# Mutating a minibinder against a HIT domain-containing protein

The target was a HIT domain-containing protein from Alphaproteobacteria.

Target sequence: MARFDLDERLDADTLPGGMLQLCMLRVMDDARFDWIVMVPRRAGLSELHDLPPPLRAILMEEIVGVSDRLKAATAAKKINVAMFGNMVPQLHIHVIARHENDAAWPGGAVGFGTRAPMDEAARKEKLDRLMPVLRPGLNTGSPSALF

Starting minibinder: DISFFSEAIEKRIAEYLAELMKNNPEAKKEMERAAKEDPELAKLLKLIEKYYKKGDSKKFRRYARKFLTQLALVDDDFFKFLR

The predicted pose of the binder on its target:
């Protein structure tokens, strides 16, 4: 049975954000943007069309849920959703809160400039701000407590 | 919660699973094998059966979606039938 492993470059550039039913959530380690990376937890996925129809439907619902909650949590002007696989072939989806005063407006954030890694305090602050909102209750129906 | 899965999407997924089980004996056999070996799949299958018998179609479909997704994530042989 093939195991799902996060691509090494994605792992290096992002912070753990938890799990939805299909996707692992990662938070880009970048002070410039509130930026989520969603990774469907299935080995061997590189293209969107590698997902069979029922899983594509589930993926879209998860993307929409993350988009909606991220916009609310950040008061973003827009949410950008993008998929790029030229450097990291593992299927992953960028969901990025955009503001008119952000570093890249009105252009795209993916590939813009140089990532600005955060220190540990800033990483913790961002995870504490975003993750409770982006992970709706598990089978228990509530956002999880810290355990 | 409502923000991730609409009732319409869960209905579509439950119908997909039911049609697959009806028309593909090998997929059904693999699903049954996996549910015997994975406690989470077994739990979800019991919940599907419970709410089907009760006529609670919303919960039945929700657990069918959870079951399909979990099975597709953990069982490579089943995943191959989802085309």

All structures here were computed, so every effect on binding is a prediction rather than a measurement.

## Helices 1 and 5

The model suggested that Ile13Val, in the binder's first helix, left affinity about where it was. Both side chains rested against the target's Ile58, so isoleucine's extra methyl group seemed dispensable. The starting design was kept.

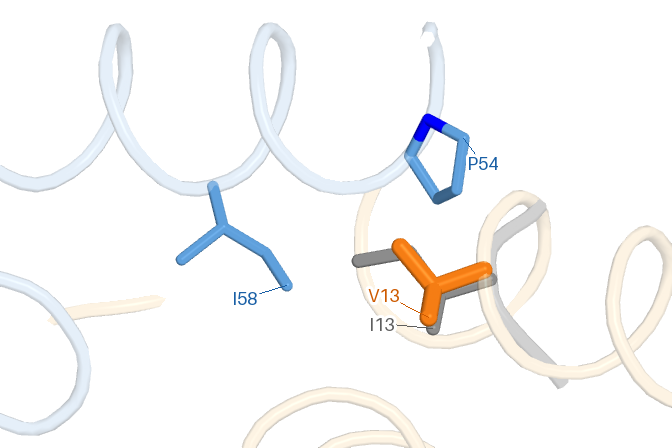
Ile13Val beside target Pro54 and Ile58, with the old side chain gray, the new one orange and target residues blue. Only one of the repeated predictions is pictured each time, with dashes for its possible hydrogen bonds; the text goes by what most predictions agree on, which may be fewer bonds.

With Phe79Glu, in helix 5, the predicted outcome was a steep decline in binding. The phenylalanine had lain against the target's Arg42, Pro52 and Leu55, whereas the glutamate design could not be placed reliably. A carboxylate was probably a poor substitute for a ring on this largely nonpolar patch, even with an arginine nearby. Phe79 stayed.

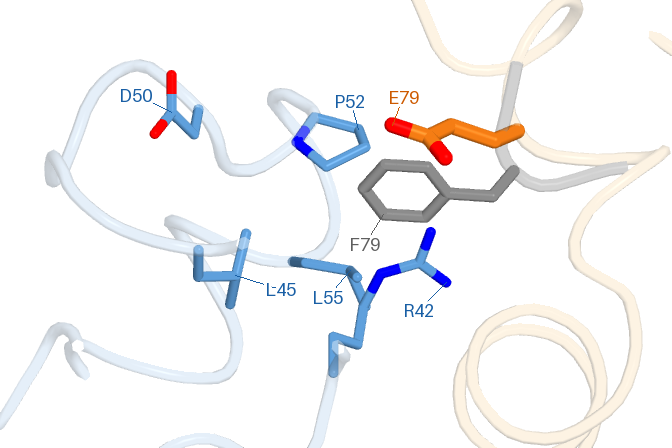
Phe79Glu with target Arg42, Pro52 and Leu55.

Ile9Phe, in helix 1, lowered predicted affinity relative to the starting design. Isoleucine had leaned on the target's Glu61, and the ring also reached Ala57 and Ile58. Other contacts appeared too, but binder Ser6 and Lys66 lost their backbone hydrogen bonds to target Glu61 and Gln21, and binder Ile13 left Ile58. The extra bulk may have unseated its neighbors, and the mutation was dropped.

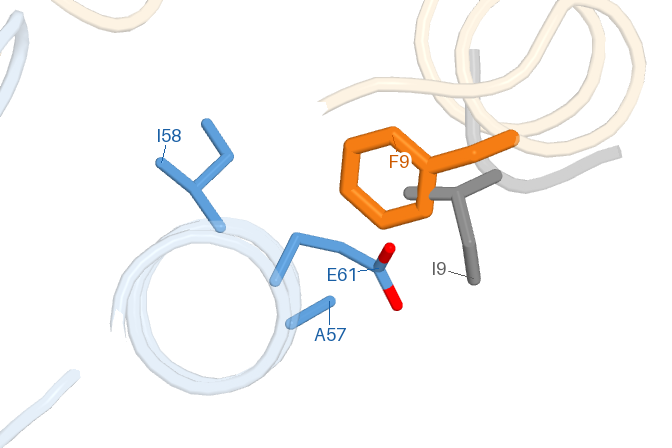
Ile9Phe with target Ala57, Ile58 and Glu61.

The Asp76Asn design, altered in helix 5, had weaker modeled binding than the best design so far. Aspartate had formed a salt bridge with the target's Arg42; the neutral amide made a hydrogen bond there and touched target Met1. Binder Thr69 and Leu73 also lost contact with target Ile58 and Leu22, respectively. Since aspartate and asparagine are similar in size, the missing charge was the likely cause. Asp76 was retained.

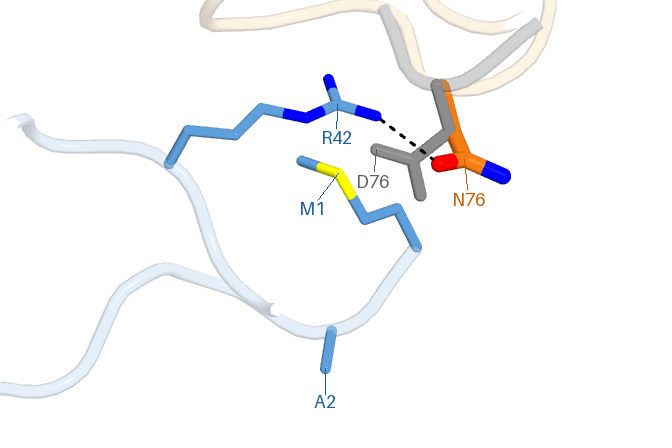
Asp76Asn with target Met1, Ala2 and Arg42.

## Helix 4 and the C-terminus

Thr69Val and Gln70Glu, made together in helix 4, greatly improved predicted affinity. Valine kept threonine's contacts with the target's Gln21, Leu22 and Ile58 and added Leu55, while binder Ile13 gained target Pro54. Residue 70 only grazed Gln21 in either form. Exchanging a hydroxyl for a methyl plausibly suited these greasy surroundings, but neither mutation was tested alone, so the credit belonged to the pair. Both were carried forward.

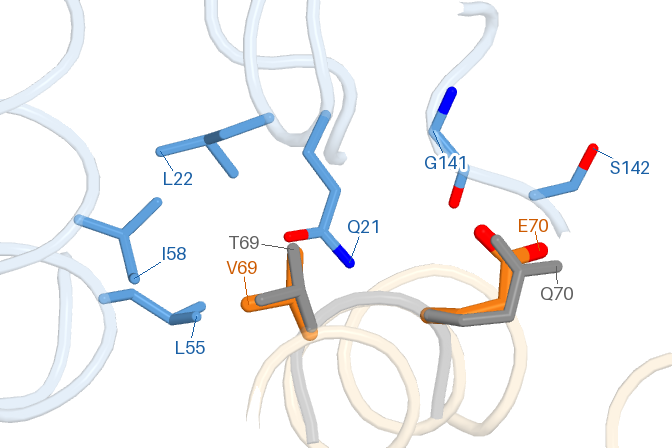
Thr69Val and Gln70Glu with target Gln21, Leu22, Leu55 and Ile58.

The model suggested that Arg83Phe, at the binder's C-terminus, left affinity essentially unchanged. Arginine had just brushed the target's Pro52 and Pro53, while the ring settled against Asp50, Leu51 and Pro52. Binder Leu68 and Leu73 lost contacts, however, perhaps offsetting that gain. The mutation was not adopted.

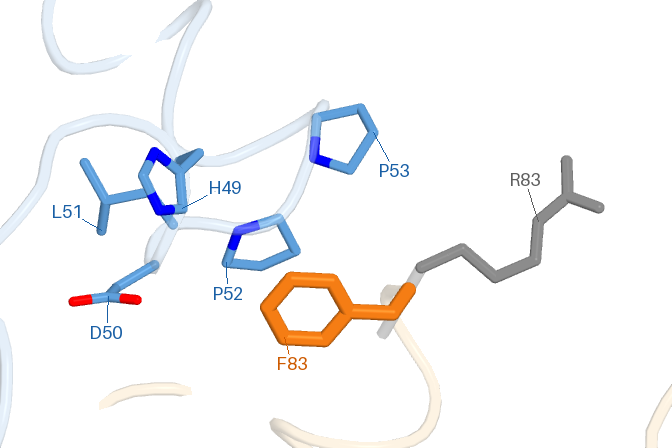
Arg83Phe with target Asp50, Leu51, Pro52 and Pro53.

## Position 4 in the N-terminal loop

When Phe4Trp was combined with Glu70Lys, the computed outcome was a decline in binding. Phe4 had sat among the target's Leu20, Glu62, Gly65, Val66 and Arg69; tryptophan kept these and reached Leu134. Lys70 had no lasting target contact, where glutamate had skimmed Gln21. The larger ring, the charge reversal or both could have been responsible, and the contacts did not say which. Neither was kept.

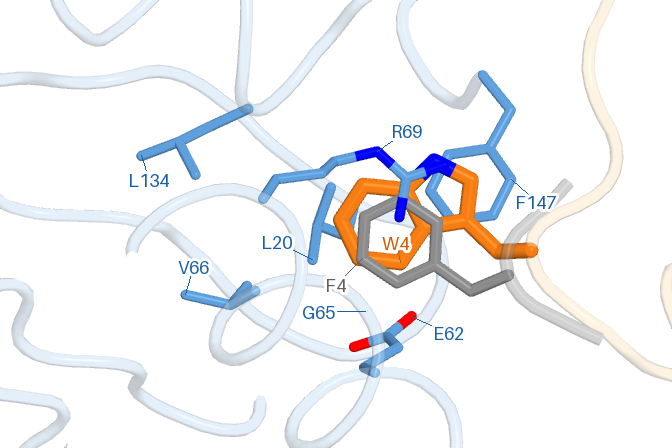
Phe4Trp with target Leu20, Glu62, Gly65, Val66, Arg69 and Leu134.

Phe4Tyr raised predicted affinity relative to the best design so far. The ring kept the same target neighbors, touched Pro136 and formed a hydrogen bond to the backbone of Leu134. Nearby, binder Ser3 and Ser6 gained hydrogen bonds to target Arg69 and Glu61. The hydroxyl apparently helped fasten the loop without sacrificing aromatic packing. Tyr4 was carried forward.

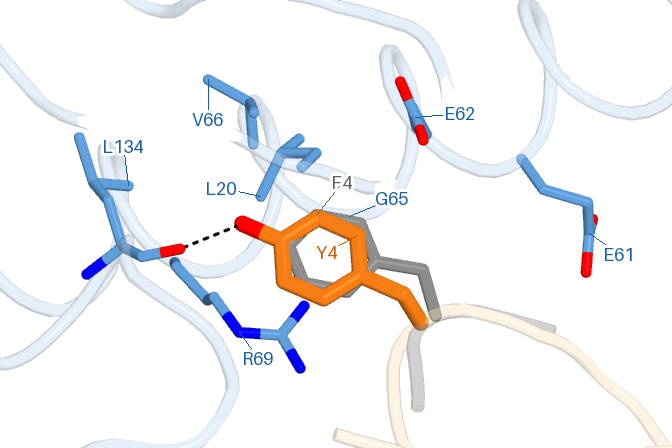
Phe4Tyr with target Leu20, Glu62, Gly65, Val66, Arg69 and Leu134.

## Helices 4 and 5

The Phe79Leu design was predicted to bind more weakly than the best design so far. Leucine still met the target's Arg42 and Pro52 but no longer reached Leu55. Taken with the glutamate result, this suggested that the site needed the ring's size as well as its hydrophobicity. Phe79 stayed.

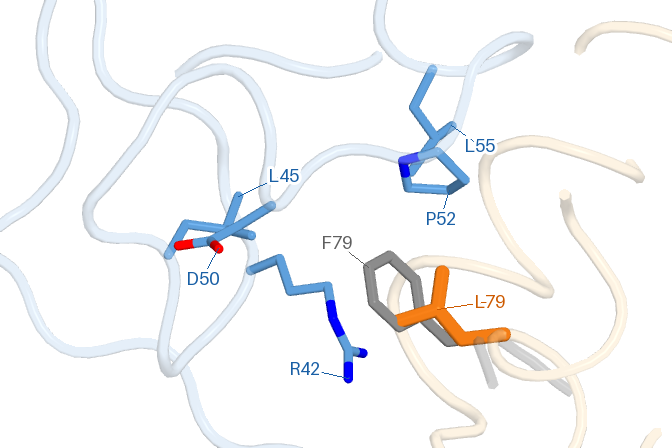
Phe79Leu with target Arg42, Pro52 and Leu55.

Arg65Pro and Glu70Ala, both in helix 4, sharply weakened modeled affinity. Arg65 had hydrogen-bonded to the target's Gln21 and lain along Ile58; proline scarcely reached Ile58, and Ala70 lost glutamate's glancing contacts with target Gln21 and Arg41. The binder shifted, breaking its Lys66 backbone bond to Gln21 and parting its Val69 from target Leu55. Proline, which lacks a backbone NH, may have distorted the helix, although its effect was not isolated. Both mutations were discarded.

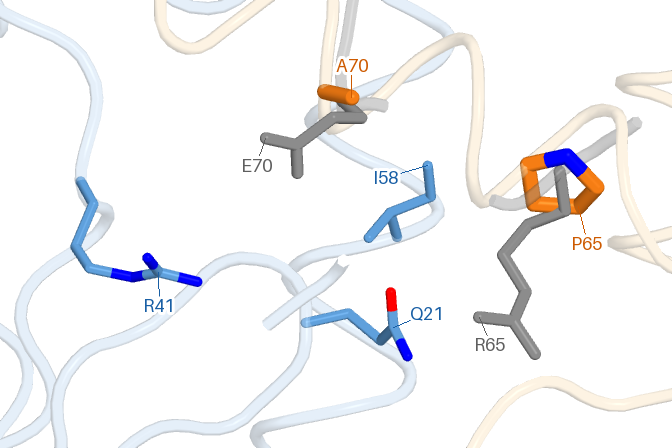
Arg65Pro and Glu70Ala with target Gln21, Arg41 and Ile58.

## Position 5 in the N-terminal loop

The model suggested that Phe5Tyr left affinity higher than before. Phenylalanine had touched the target's Gln21, Ile58, Glu61 and Glu62. Tyrosine remained against Ile58 and Glu62 while hydrogen-bonding to Glu62 and the backbone of Gln21. A hydroxyl can both donate and accept, which probably suited these partners well enough to outweigh the lost bond between binder Ser3 and target Arg69. Tyr5 was carried forward.

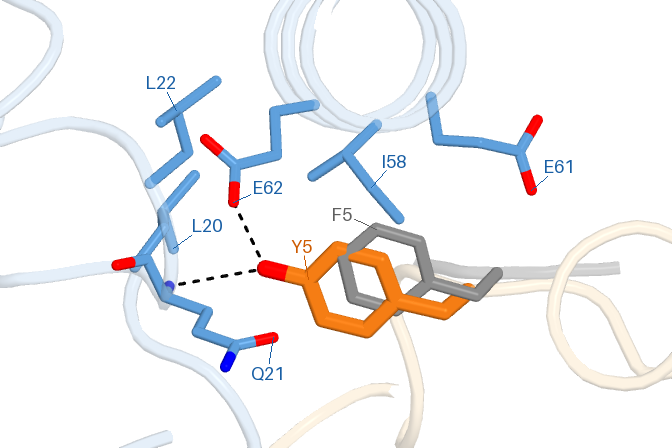
Phe5Tyr with target Gln21, Ile58, Glu61 and Glu62.

## The C-terminal edge

With Arg83Met, the predicted outcome was no real change in binding. Methionine made fuller contact with the target's Pro52 than arginine had, but binder Leu73 slipped off target Leu22 and Arg42. As with phenylalanine, extra packing at the terminus brought no net benefit, and Arg83 remained.

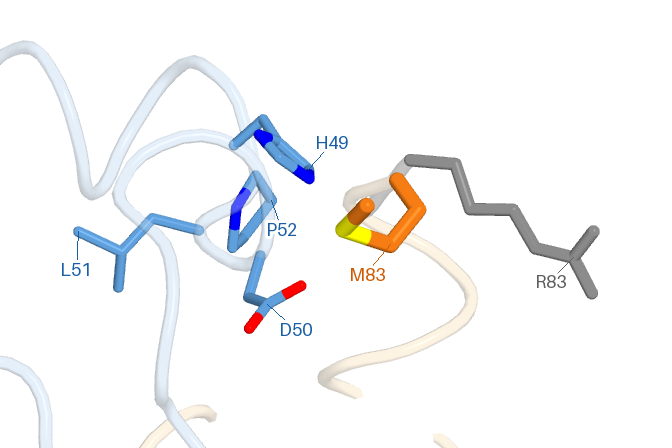
Arg83Met with target His49, Asp50, Leu51 and Pro52.

Leu82Met, in helix 5, neither raised nor lowered computed affinity appreciably. Methionine kept leucine's contact with the target's Pro52 and extended to Pro54, while binder Leu73 lost target Leu22. Either nonpolar side chain seemed adequate against these prolines, and Leu82 was kept.

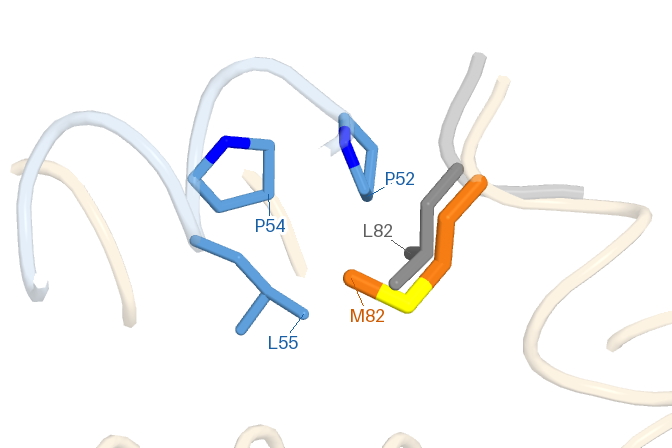
Leu82Met with target Pro52, Pro54 and Leu55.

## Helix 3 and the target's tail

The Lys43Arg design had predicted binding on par with the best design so far. Lysine had rested on Pro143 in the target's C-terminal tail, whereas arginine, with the same charge, found no stable partner. That contact apparently contributed little. The mutation was not taken up.

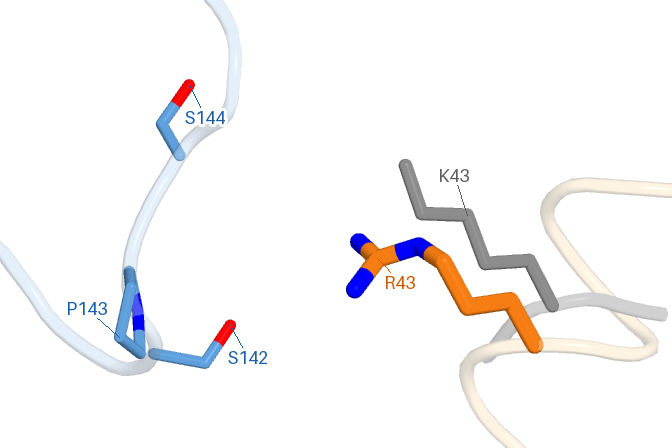
Lys43Arg with target Ser142, Pro143 and Ser144.

Lys43Gln also left expected affinity about as it was. Glutamine removed the charge and only brushed the target's Pro143, suggesting that neither charge nor close packing mattered much here. Lys43 stayed.

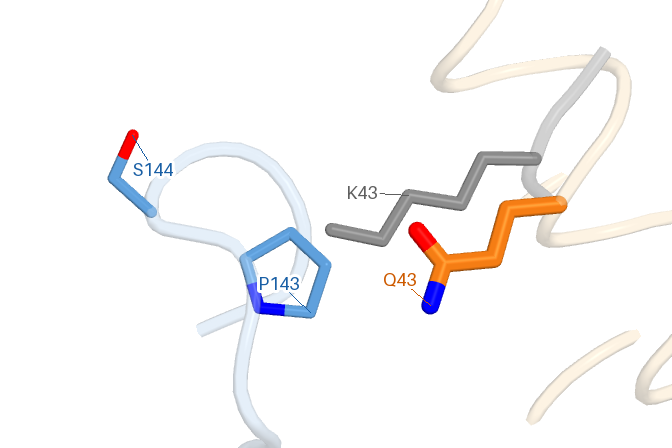
Lys43Gln with target Pro143 and Ser144.

## Position 6 in the N-terminal loop

The model suggested that Ser6Thr left affinity far lower than before. Serine had held the target's Glu61 through both side-chain and backbone hydrogen bonds, and threonine lost the backbone one. The binder shifted: its Arg65 gained a salt bridge to Glu61, but its Tyr4 pulled away from target Leu20, Glu62 and Gly65. Threonine's branch next to the backbone may have disfavored the loop shape that seated Tyr4. Ser6 was retained.

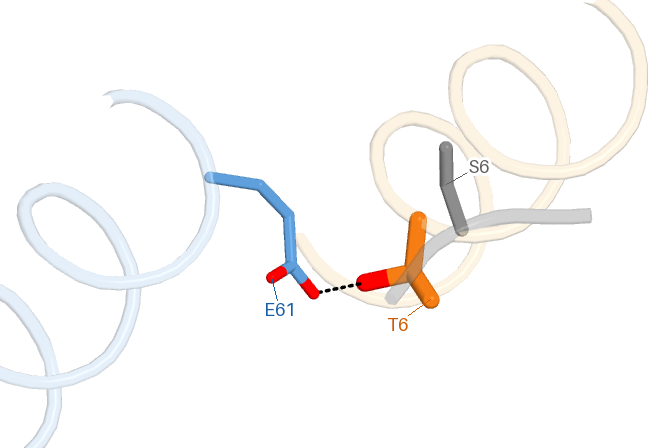
Ser6Thr with target Glu61.

## The whole interface

The best design overall carried Phe4Tyr, Phe5Tyr, Thr69Val and Gln70Glu, and was predicted to bind far better than the starting one.

Final sequence: DISYYSEAIEKRIAEYLAELMKNNPEAKKEMERAAKEDPELAKLLKLIEKYYKKGDSKKFRRYARKFLVELALVDDDFFKFLR

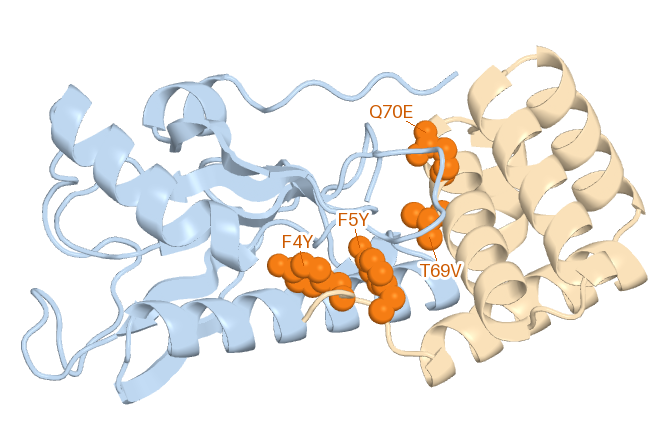
The final complex, with the target pale blue, the binder pale orange and the side chains that differ from the start as orange spheres.

The predictions favored a binder that covered the target's nonpolar stretch of Pro52, Pro54, Leu55 and Ile58 and secured it with polar bonds on either side. In the binder's N-terminal loop, that meant tyrosines at positions 4 and 5, whose rings packed while their hydroxyls found partners, and a small serine at 6 to engage target Glu61. In helix 4, it meant Val69 paired with Glu70, and probably Arg65 reaching target Gln21. Helix 5 did best with a negative charge at 76 opposite target Arg42 and a full aromatic ring at 79.

Binder positions 13, 43, 82 and 83 tolerated the substitutions tried without benefiting from them. The predictions argued against threonine at 6, a bulky ring at 9, a neutral amide at 76 and a smaller or charged residue at 79. Tryptophan at 4 and proline at 65 were also suspect, though each was seen only alongside a mutation at position 70.